# Recognition of an HxlR-type helix-turn-helix protein by a minibinder

A surface that sets nonpolar side chains among charged ones poses a double problem: a partner must shield the first from water without burying the second unpaired. The site considered here, on a bacterial HTH hxlR-type domain-containing protein, combines helices rich in lysine, arginine and glutamate with two strands joined by a loop of prolines and valines.

Target sequence: MTKVKESSTNQLNKKLALNVCPVTYTIEKIGGRWKPLIIYNLLSGKKRYSELRRLIPAITEKMLIQQLKQLEADKLIERKALPVVPPFVEYNLSSSGLKLKNVLDAMVLWADFCRDGKQVK

Starting minibinder, 81 residues: MSLSKEELLEKIRNYYAGLILLYDDDEPEKLYEIAIKTFDERRSFYSEIEEADDEVYEEAKKNPKGKEIIDRILEYVKENL

Predicted starting complex, target first:
Amino acid sequence: MTKVKESSTNQLNKKLALNVCPVTYTIEKIGGRWKPLIIYNLLSGKKRYSELRRLIPAITEKMLIQQLKQLEADKLIERKALPVVPPFVEYNLSSSGLKLKNVLDAMVLWADFCRDGKQVK
Amino acid sequence: MSLSKEELLEKIRNYYAGLILLYDDDEPEKLYEIAIKTFDERRSFYSEIEEADDEVYEEAKKNPKGKEIIDRILEYVKENL
């Protein structure tokens, strides 16, 4: 099997983007198909992993786990592992994650305006 | 219809691989203890990670500690089925 090299150019570009433009910084933290959906579903309060899975049925388990780890590493969500039988994990937005509410609400408003379609092109 | 022993072991492997990834190493020995207790009490394995597959297992294996815990859980289950 050929090993896949992680590109140092990609890492440098990501670091430079995080330091220069606030919009790019935000996209690097919450961009993509799944991270905004995860954050949006956590606005209403903490959720178990299985609840997030069911609220986002199109995501695979591997991808959901990866996205949650990235959001936790960026300190946008907090994880609580419950040592009960059977075990489960809960997630909630951190204080910085909660501040994204206005961003997500604006995304929804813009999308609703555009998708109404009948109003304008 | 009941699963074959091999199918059951594969589902158990993948379930605990998903839990290991979610617990992230913080307390791997505690996860092992919870896993064998869950098995001993015949609790449902699907309460949290319902469709973990081989890709989840391959991801968990990248951490040698994760692989070690999964192997220990499977050995316990094999000996106690």
């Amino acid at each position: 099997m050929t090993k896949v090299k992680e590109s140092s150019t990609n890492q440098l570009n990501k670091k430079l983007a995080l330091n220069v433009c606030p919009v790019t910084y935000t996209i690097e933290k919450i961009g993509g198909r799944w991270k905004p959906l995860i954050i949006y579903n956590l606005l209403s309060g903490k959720k178990r992993y299985s609840e997030l899975r069911r609220l986002i049925p199109a995501i695979t388990e591997k991808m959901l786990i990866q996205q949650l780890k990235q959001l936790e590493a960026d300190k946008l969500i907090e994880r609580k592992a419950l040592p009960v039988v059977p075990p489960f994990v809960e997630y909630n937005l951190s204080s910085s994650g909660l501040k994204l509410k206005n961003v997500l609400d604006a995304m929804v408003l813009w999308a609703d305006f555009c998708r109404d379609g009948k109003q304008v092109k | 219809m009941s699963l074959s022993k091999e199918e059951l072991l594969e589902k158990i492997r993948n379930y605990y691989a998903g839990l290991i990834l979610l617990y992230d190493d913080d307390e791997p020995e505690k996860l092992y203890e919870i896993a064998i207790k869950t098995f001993d009490e015949r609790r449902s394995f699907y309460s949290e990670i319902e469709e973990a597959d081989d890709e989840v297992y391959e991801e968990a294996k990248k951490n040698p500690k994760g692989k070690e815990i999964i192997d220990r859980i499977l050995e316990y289950v094999k000996e106690n089925l």

Every structure and every effect on binding described here is computed, not measured.

At the start, Leu22 in the binder's first helix rests against target Tyr49, Ile65 and Val89, and its neighbour Tyr23 meets target Ala81, Pro87 and Val89. The second helix follows the target loop from Pro83 to Pro87, while acidic binder residues pair with target Arg53, Arg54, Lys69 and Arg79. All mutations are in the binder. Each variant is made from, and compared with, the current lead, initially the starting design.

1. Tyr15 to Gln, Glu48 to Pro, Ala52 to Leu and Glu59 to Asp are together predicted to weaken binding. In the lead, Glu48 hydrogen-bonds to target Ser50 and lies against target Phe88. Proline lacks the carboxylate and may distort the third helix, but no reliable pose emerges to single it out.

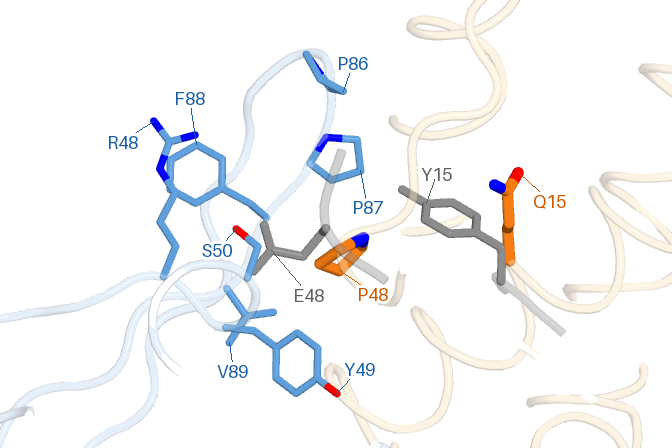
Glu48 to Pro and Tyr15 to Gln near target Ser50, Pro87 and Phe88, with old side chains gray, new ones orange and target residues blue. Dashes in these pictures mark polar contacts in a single prediction; a bond that most other predictions lack is treated as absent in the text.

2. With Leu19 to Tyr, Glu48 to Arg, Glu55 to Ala and Glu59 to His, computed binding goes down. The variant's placement is uncertain. Removing three acids near a basic surface could be costly, as could enlarging Leu19 against target Pro87.

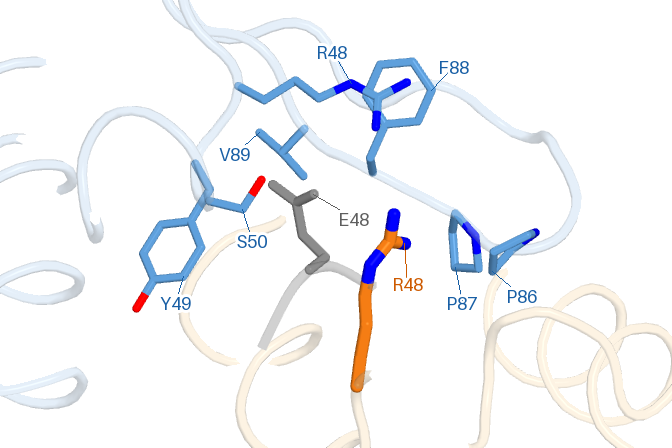
Glu48 to Arg, overlaid on the lead's pose near target Arg48, Ser50 and Phe88.

3. Leu22 to Glu alone is predicted to destabilize the complex. No dependable geometry results, but a carboxylate among target Tyr49, Ile65 and Val89 would probably shed water without finding a compensating charge.

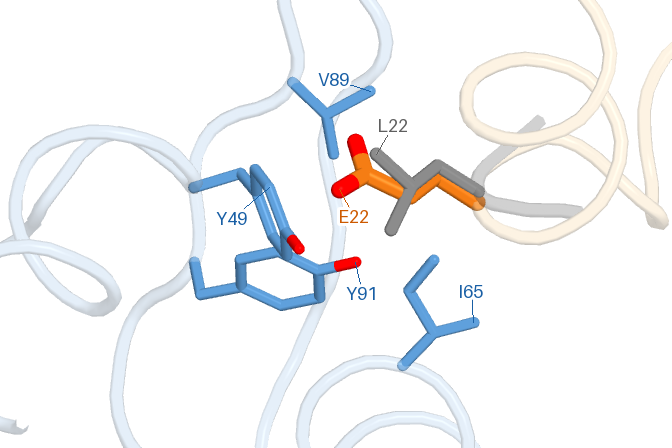
Leu22 to Glu, overlaid on the lead's pose beside target Tyr49, Ile65 and Val89.

4. Combining Leu22 to Phe, Asp24 to Pro, Arg43 to Glu and Glu48 to Arg lowers computed binding. The new arrangement is unresolved. The mutations alter the leucine's nonpolar contact and remove the carboxylates that engage target Lys69 and Ser50, so several causes are plausible.

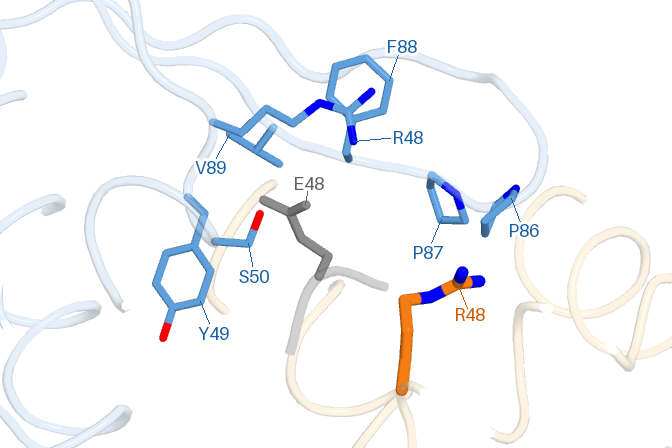
Glu48 to Arg, superimposed on the lead's pose near target Arg48, Ser50 and Phe88.

5. Thr38 to Val leaves computed binding about the same. Valine has nearly the shape of threonine and keeps this second-helix position against target Val85 and Pro86, suggesting that the hydroxyl is dispensable. The mutation is not carried forward.

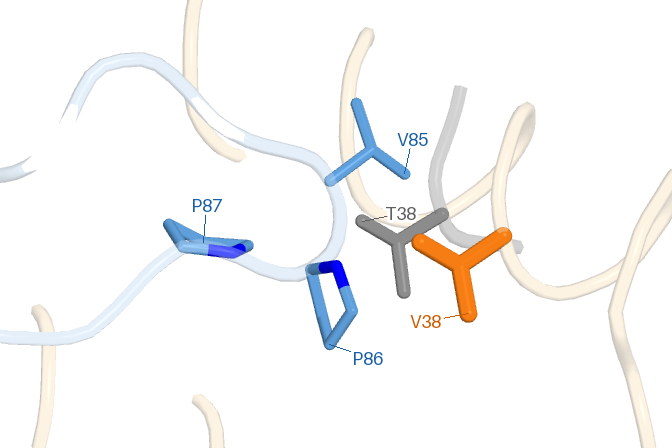
Thr38 to Val beside target Val85, Pro86 and Pro87.

6. Leu22 to Trp, Ser47 to Thr, Ile49 to Lys and Glu51 to Lys are predicted to weaken binding. The binder cannot be placed with confidence. Besides adding bulk at position 22, the variant puts a charge where Ile49 meets target Tyr49 and reverses the charge paired with target Arg53. Any of these might contribute.

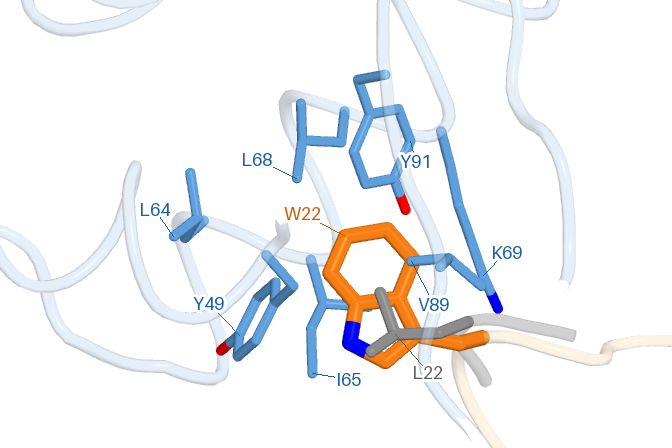
Leu22 to Trp among target Tyr49, Ile65, Leu68 and Val89.

7. Ser47 to Val has no appreciable predicted effect. The serine, in the third helix, only grazes target Ser50 and Pro86, and valine makes no lasting contact. The position appears peripheral, and the lead keeps serine.

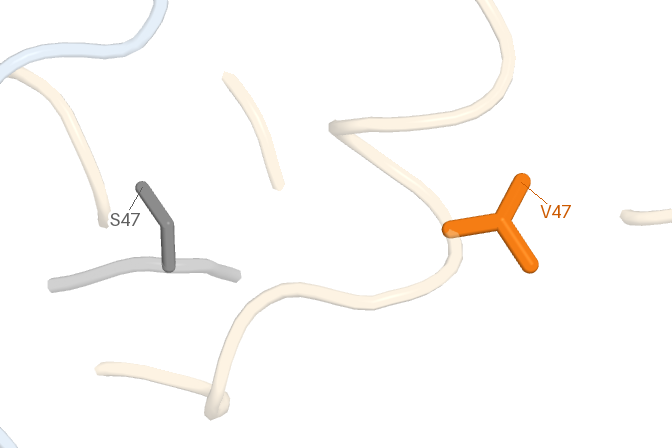
Ser47 to Val, with the earlier binder overlaid on the new pose and no target residue near enough to draw.

8. Computed binding falls with Leu22 to Tyr. The pose is unreliable, but a rigid ring tipped with a hydroxyl may fit poorly where leucine nestles between target Tyr49, Ile65 and Val89.

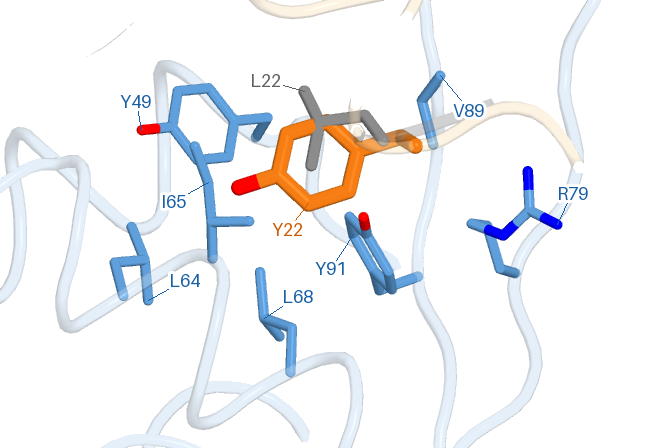
Leu22 to Tyr among target Tyr49, Ile65, Val89 and Tyr91.

9. Leu22 to Gly, Asp24 to Ala, Ile34 to Ser and Ser44 to Gln leave predicted stability roughly unchanged. The contacts do not explain this, since the variant gives up the leucine, a salt bridge to target Lys69 and an isoleucine lying on target Pro83 and Pro87. It has no well-defined pose and is not adopted.

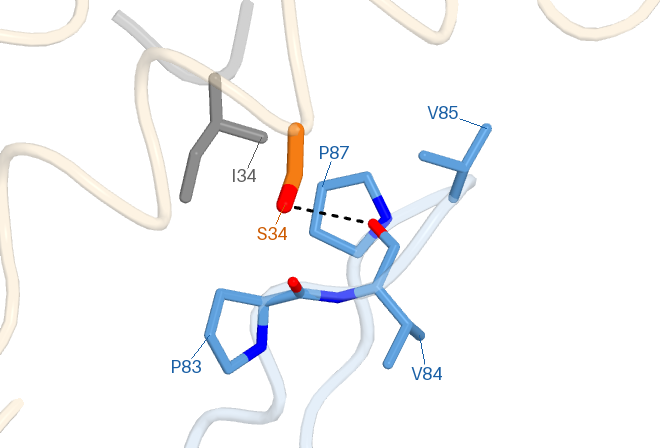
Ile34 to Ser beside target Pro83, Val85 and Pro87.

10. Thr38 to Tyr is predicted to destabilize the complex. Threonine sits close against target Val85 and Pro86, where the similarly sized valine is tolerated. A large ring may push helix and loop apart, although the resulting geometry is uncertain.

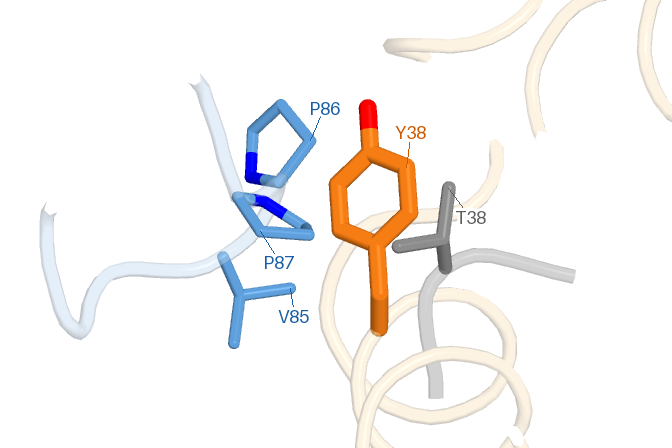
Thr38 to Tyr beside target Val85, Pro86 and Pro87.

11. Tyr23 to Trp is predicted to strengthen binding greatly. The indole keeps the contacts with target Ala81, Pro87 and Val89 and extends over target Leu82 and Pro83. Binder Leu19 and Phe45 also gain contacts with target Phe88 and Pro86, respectively. Broader nonpolar coverage apparently outweighs the loss, in this model, of hydrogen bonds to target Arg79 and Leu82 and the salt bridge to target Lys69. This variant becomes the current lead.

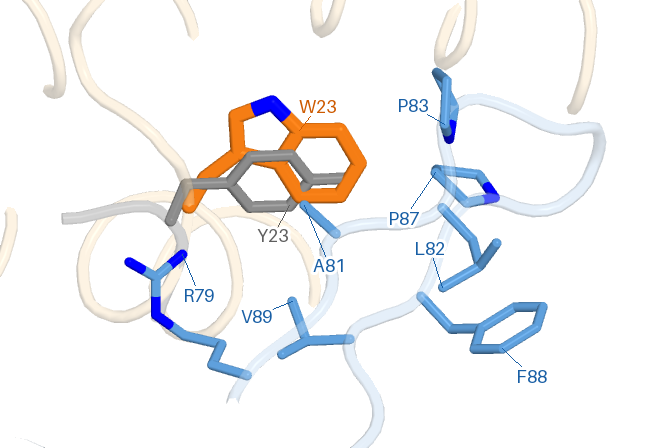
Tyr23 to Trp among target Ala81, Leu82, Pro83, Pro87 and Val89.

12. With Thr38 to Met, computed binding drops sharply. Methionine reaches target Pro87 as well as Val85 and Pro86, but binder Tyr16 and Leu19 lose that proline, and Leu19 also leaves target Phe88. The longer side chain seems to displace its neighbours, consistent with limited room at position 38.

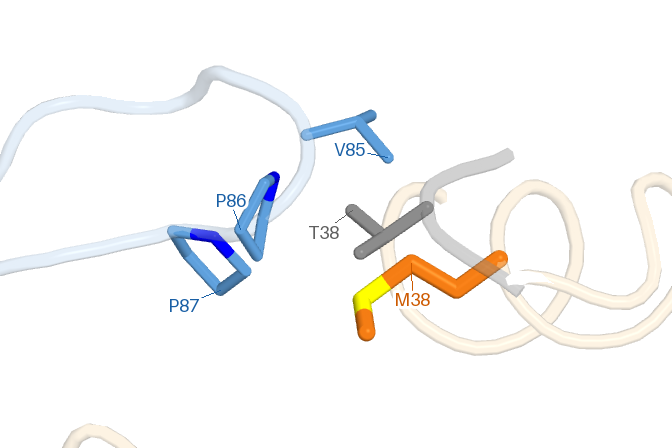
Thr38 to Met beside target Val85, Pro86 and Pro87.

13. Tyr16 to Ile, Asp24 to Tyr, Phe45 to Trp and Glu59 to Tyr are predicted to destabilize the complex severely. Tyr59, in the fourth helix, gains contacts with target Lys62 and Gln66, and Trp45 stays on target Pro86. However, position 16 releases target Pro87 and Leu19 releases target Phe88. Those losses may dominate, though no mutation is tested alone.

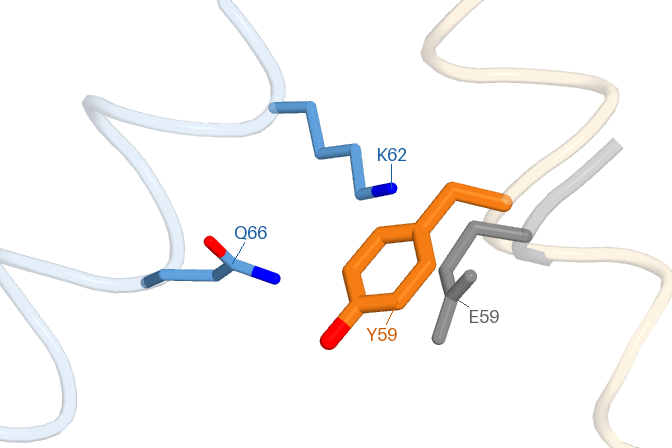
Glu59 to Tyr near target Lys62 and Gln66.

14. Computed binding goes up with Gly18 to Val. Glycine only skims target Glu61 and Ile65, whereas valine reaches target Tyr49, probably filling a gap one helical turn from binder Leu22. A salt bridge also appears between binder Asp53 and target Arg53. The current lead now carries Val18 and Trp23.

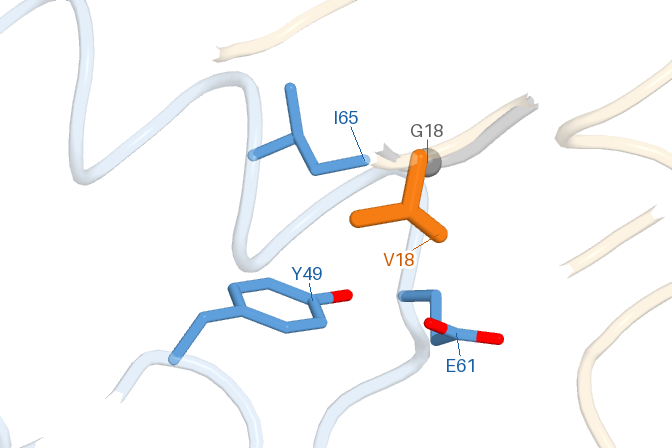
Gly18 to Val near target Tyr49, Glu61 and Ile65.

15. Trp23 to Val makes little difference to computed binding. Valine merely brushes target Arg79, Ala81 and Val89, and binder Leu31 loses target Pro87. The contacts do not account for this tolerance, which cautions against treating the indole as essential in this lead. Trp23 is retained.

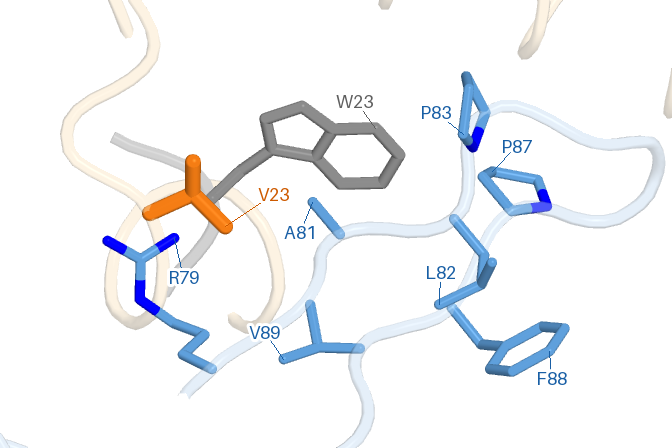
Trp23 to Val near target Arg79, Ala81, Pro83 and Val89.

16. Leu22 to Phe, Lys30 to Glu, Leu31 to Phe and Lys37 to Gln are predicted to weaken binding greatly. Phe22 touches more of the target, including its Leu68 and Tyr91. Meanwhile, binder positions 30 and 31 withdraw from target Pro83 and Pro87, and Trp23 loses target Leu82. The cause cannot be assigned to one mutation, but wider contact at one position evidently does not ensure a better overall fit.

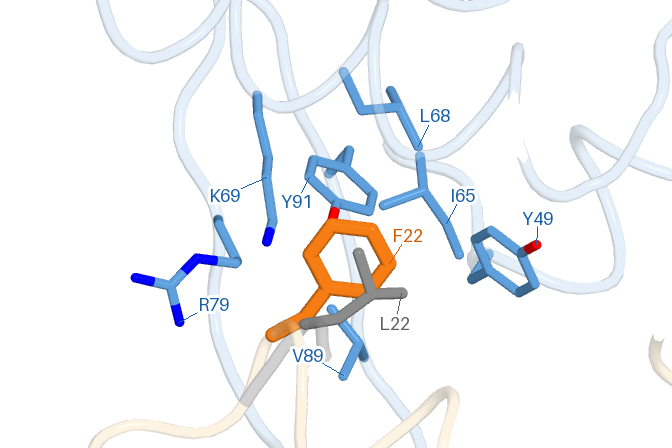
Leu22 to Phe among target Tyr49, Ile65, Leu68 and Tyr91.

17. A steep fall in computed binding follows Leu22 to Trp, Trp23 to Met, Arg42 to Leu and Glu50 to Arg. No trustworthy pose is obtained. Crowding at position 22 is one possible cause, and another is repulsion where Glu50 pairs with target Arg53 in the lead.

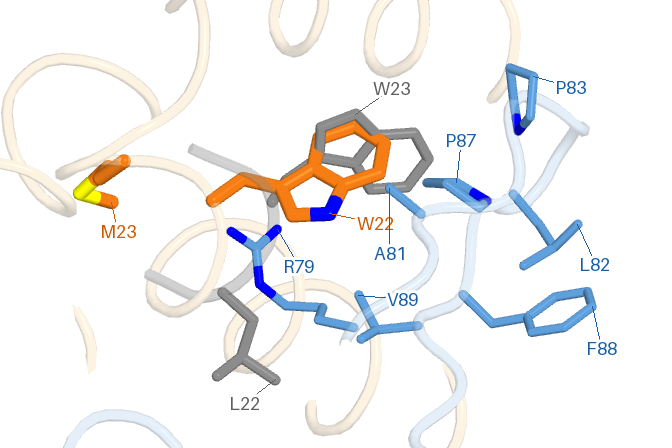
Leu22 to Trp and Trp23 to Met near target Arg79, Ala81, Pro87 and Val89.

18. Tyr15 to Phe, Ile34 to Ala, Arg43 to Leu and Glu51 to Asp are predicted to stabilize the complex. Phe15 gives up a hydrogen bond to the backbone of target Pro87, and Ala34 keeps target Pro83 and Pro87 but loses Val85. Asp51 preserves a backbone hydrogen bond to target Arg53, and position 43 has no steady contact before or after. Elsewhere, binder Asp26 gains target Ala81, while Trp23 loses target Pro87 and Thr38 loses target Val85. These mixed changes do not clearly explain the gain, and all four mutations are carried forward together.

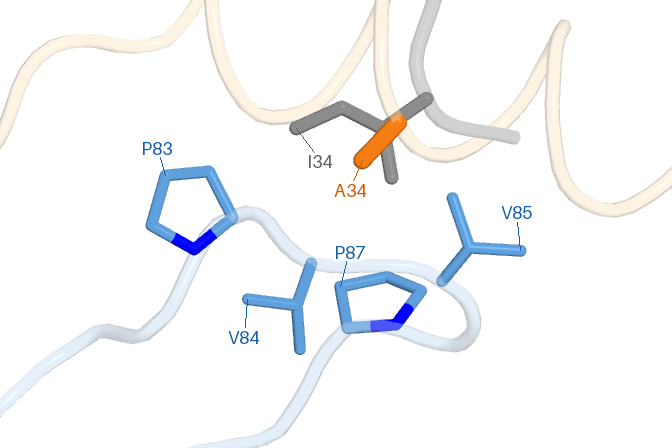
Ile34 to Ala beside target Pro83, Val85 and Pro87.

Variant 18 is the best design overall and is predicted to bind far more strongly than the start. It carries Tyr15 to Phe, Gly18 to Val, Tyr23 to Trp, Ile34 to Ala, Arg43 to Leu and Glu51 to Asp, and its interface is modelled with confidence.

Final sequence: MSLSKEELLEKIRNFYAVLILLWDDDEPEKLYEAAIKTFDERLSFYSEIEDADDEVYEEAKKNPKGKEIIDRILEYVKENL

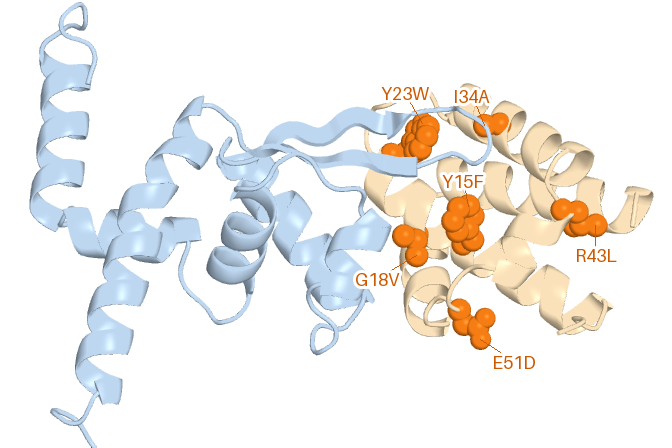
The final complex, with the target pale blue, the binder pale orange and side chains that differ from the start as orange spheres.

For this target, the predictions favor a closely fitted nonpolar face on the binder's first helix. Valine at 18 covers target Tyr49, and leucine at 22 spans target Tyr49, Ile65 and Val89. At 23, tryptophan is much preferred to tyrosine against target Ala81 to Pro83, although valine is tolerated in a design containing Val18.

The predictions also favor keeping Tyr16, Leu19, Leu31 and Phe45 around target Pro86 to Phe88, with a compact threonine or valine at 38. Alanine suffices at 34. At the edges, the preferred design pairs the acids Asp26 and Glu50 with target Arg79 and Arg53.

They disfavor glutamate or aromatic rings at 22 and long or bulky side chains at 38. Replacing interface acids with bases also looks unfavorable, though that evidence comes only from combined mutations. Above all, they argue against bulk that gains local contact while loosening the binder's hold on the target's proline-rich loop.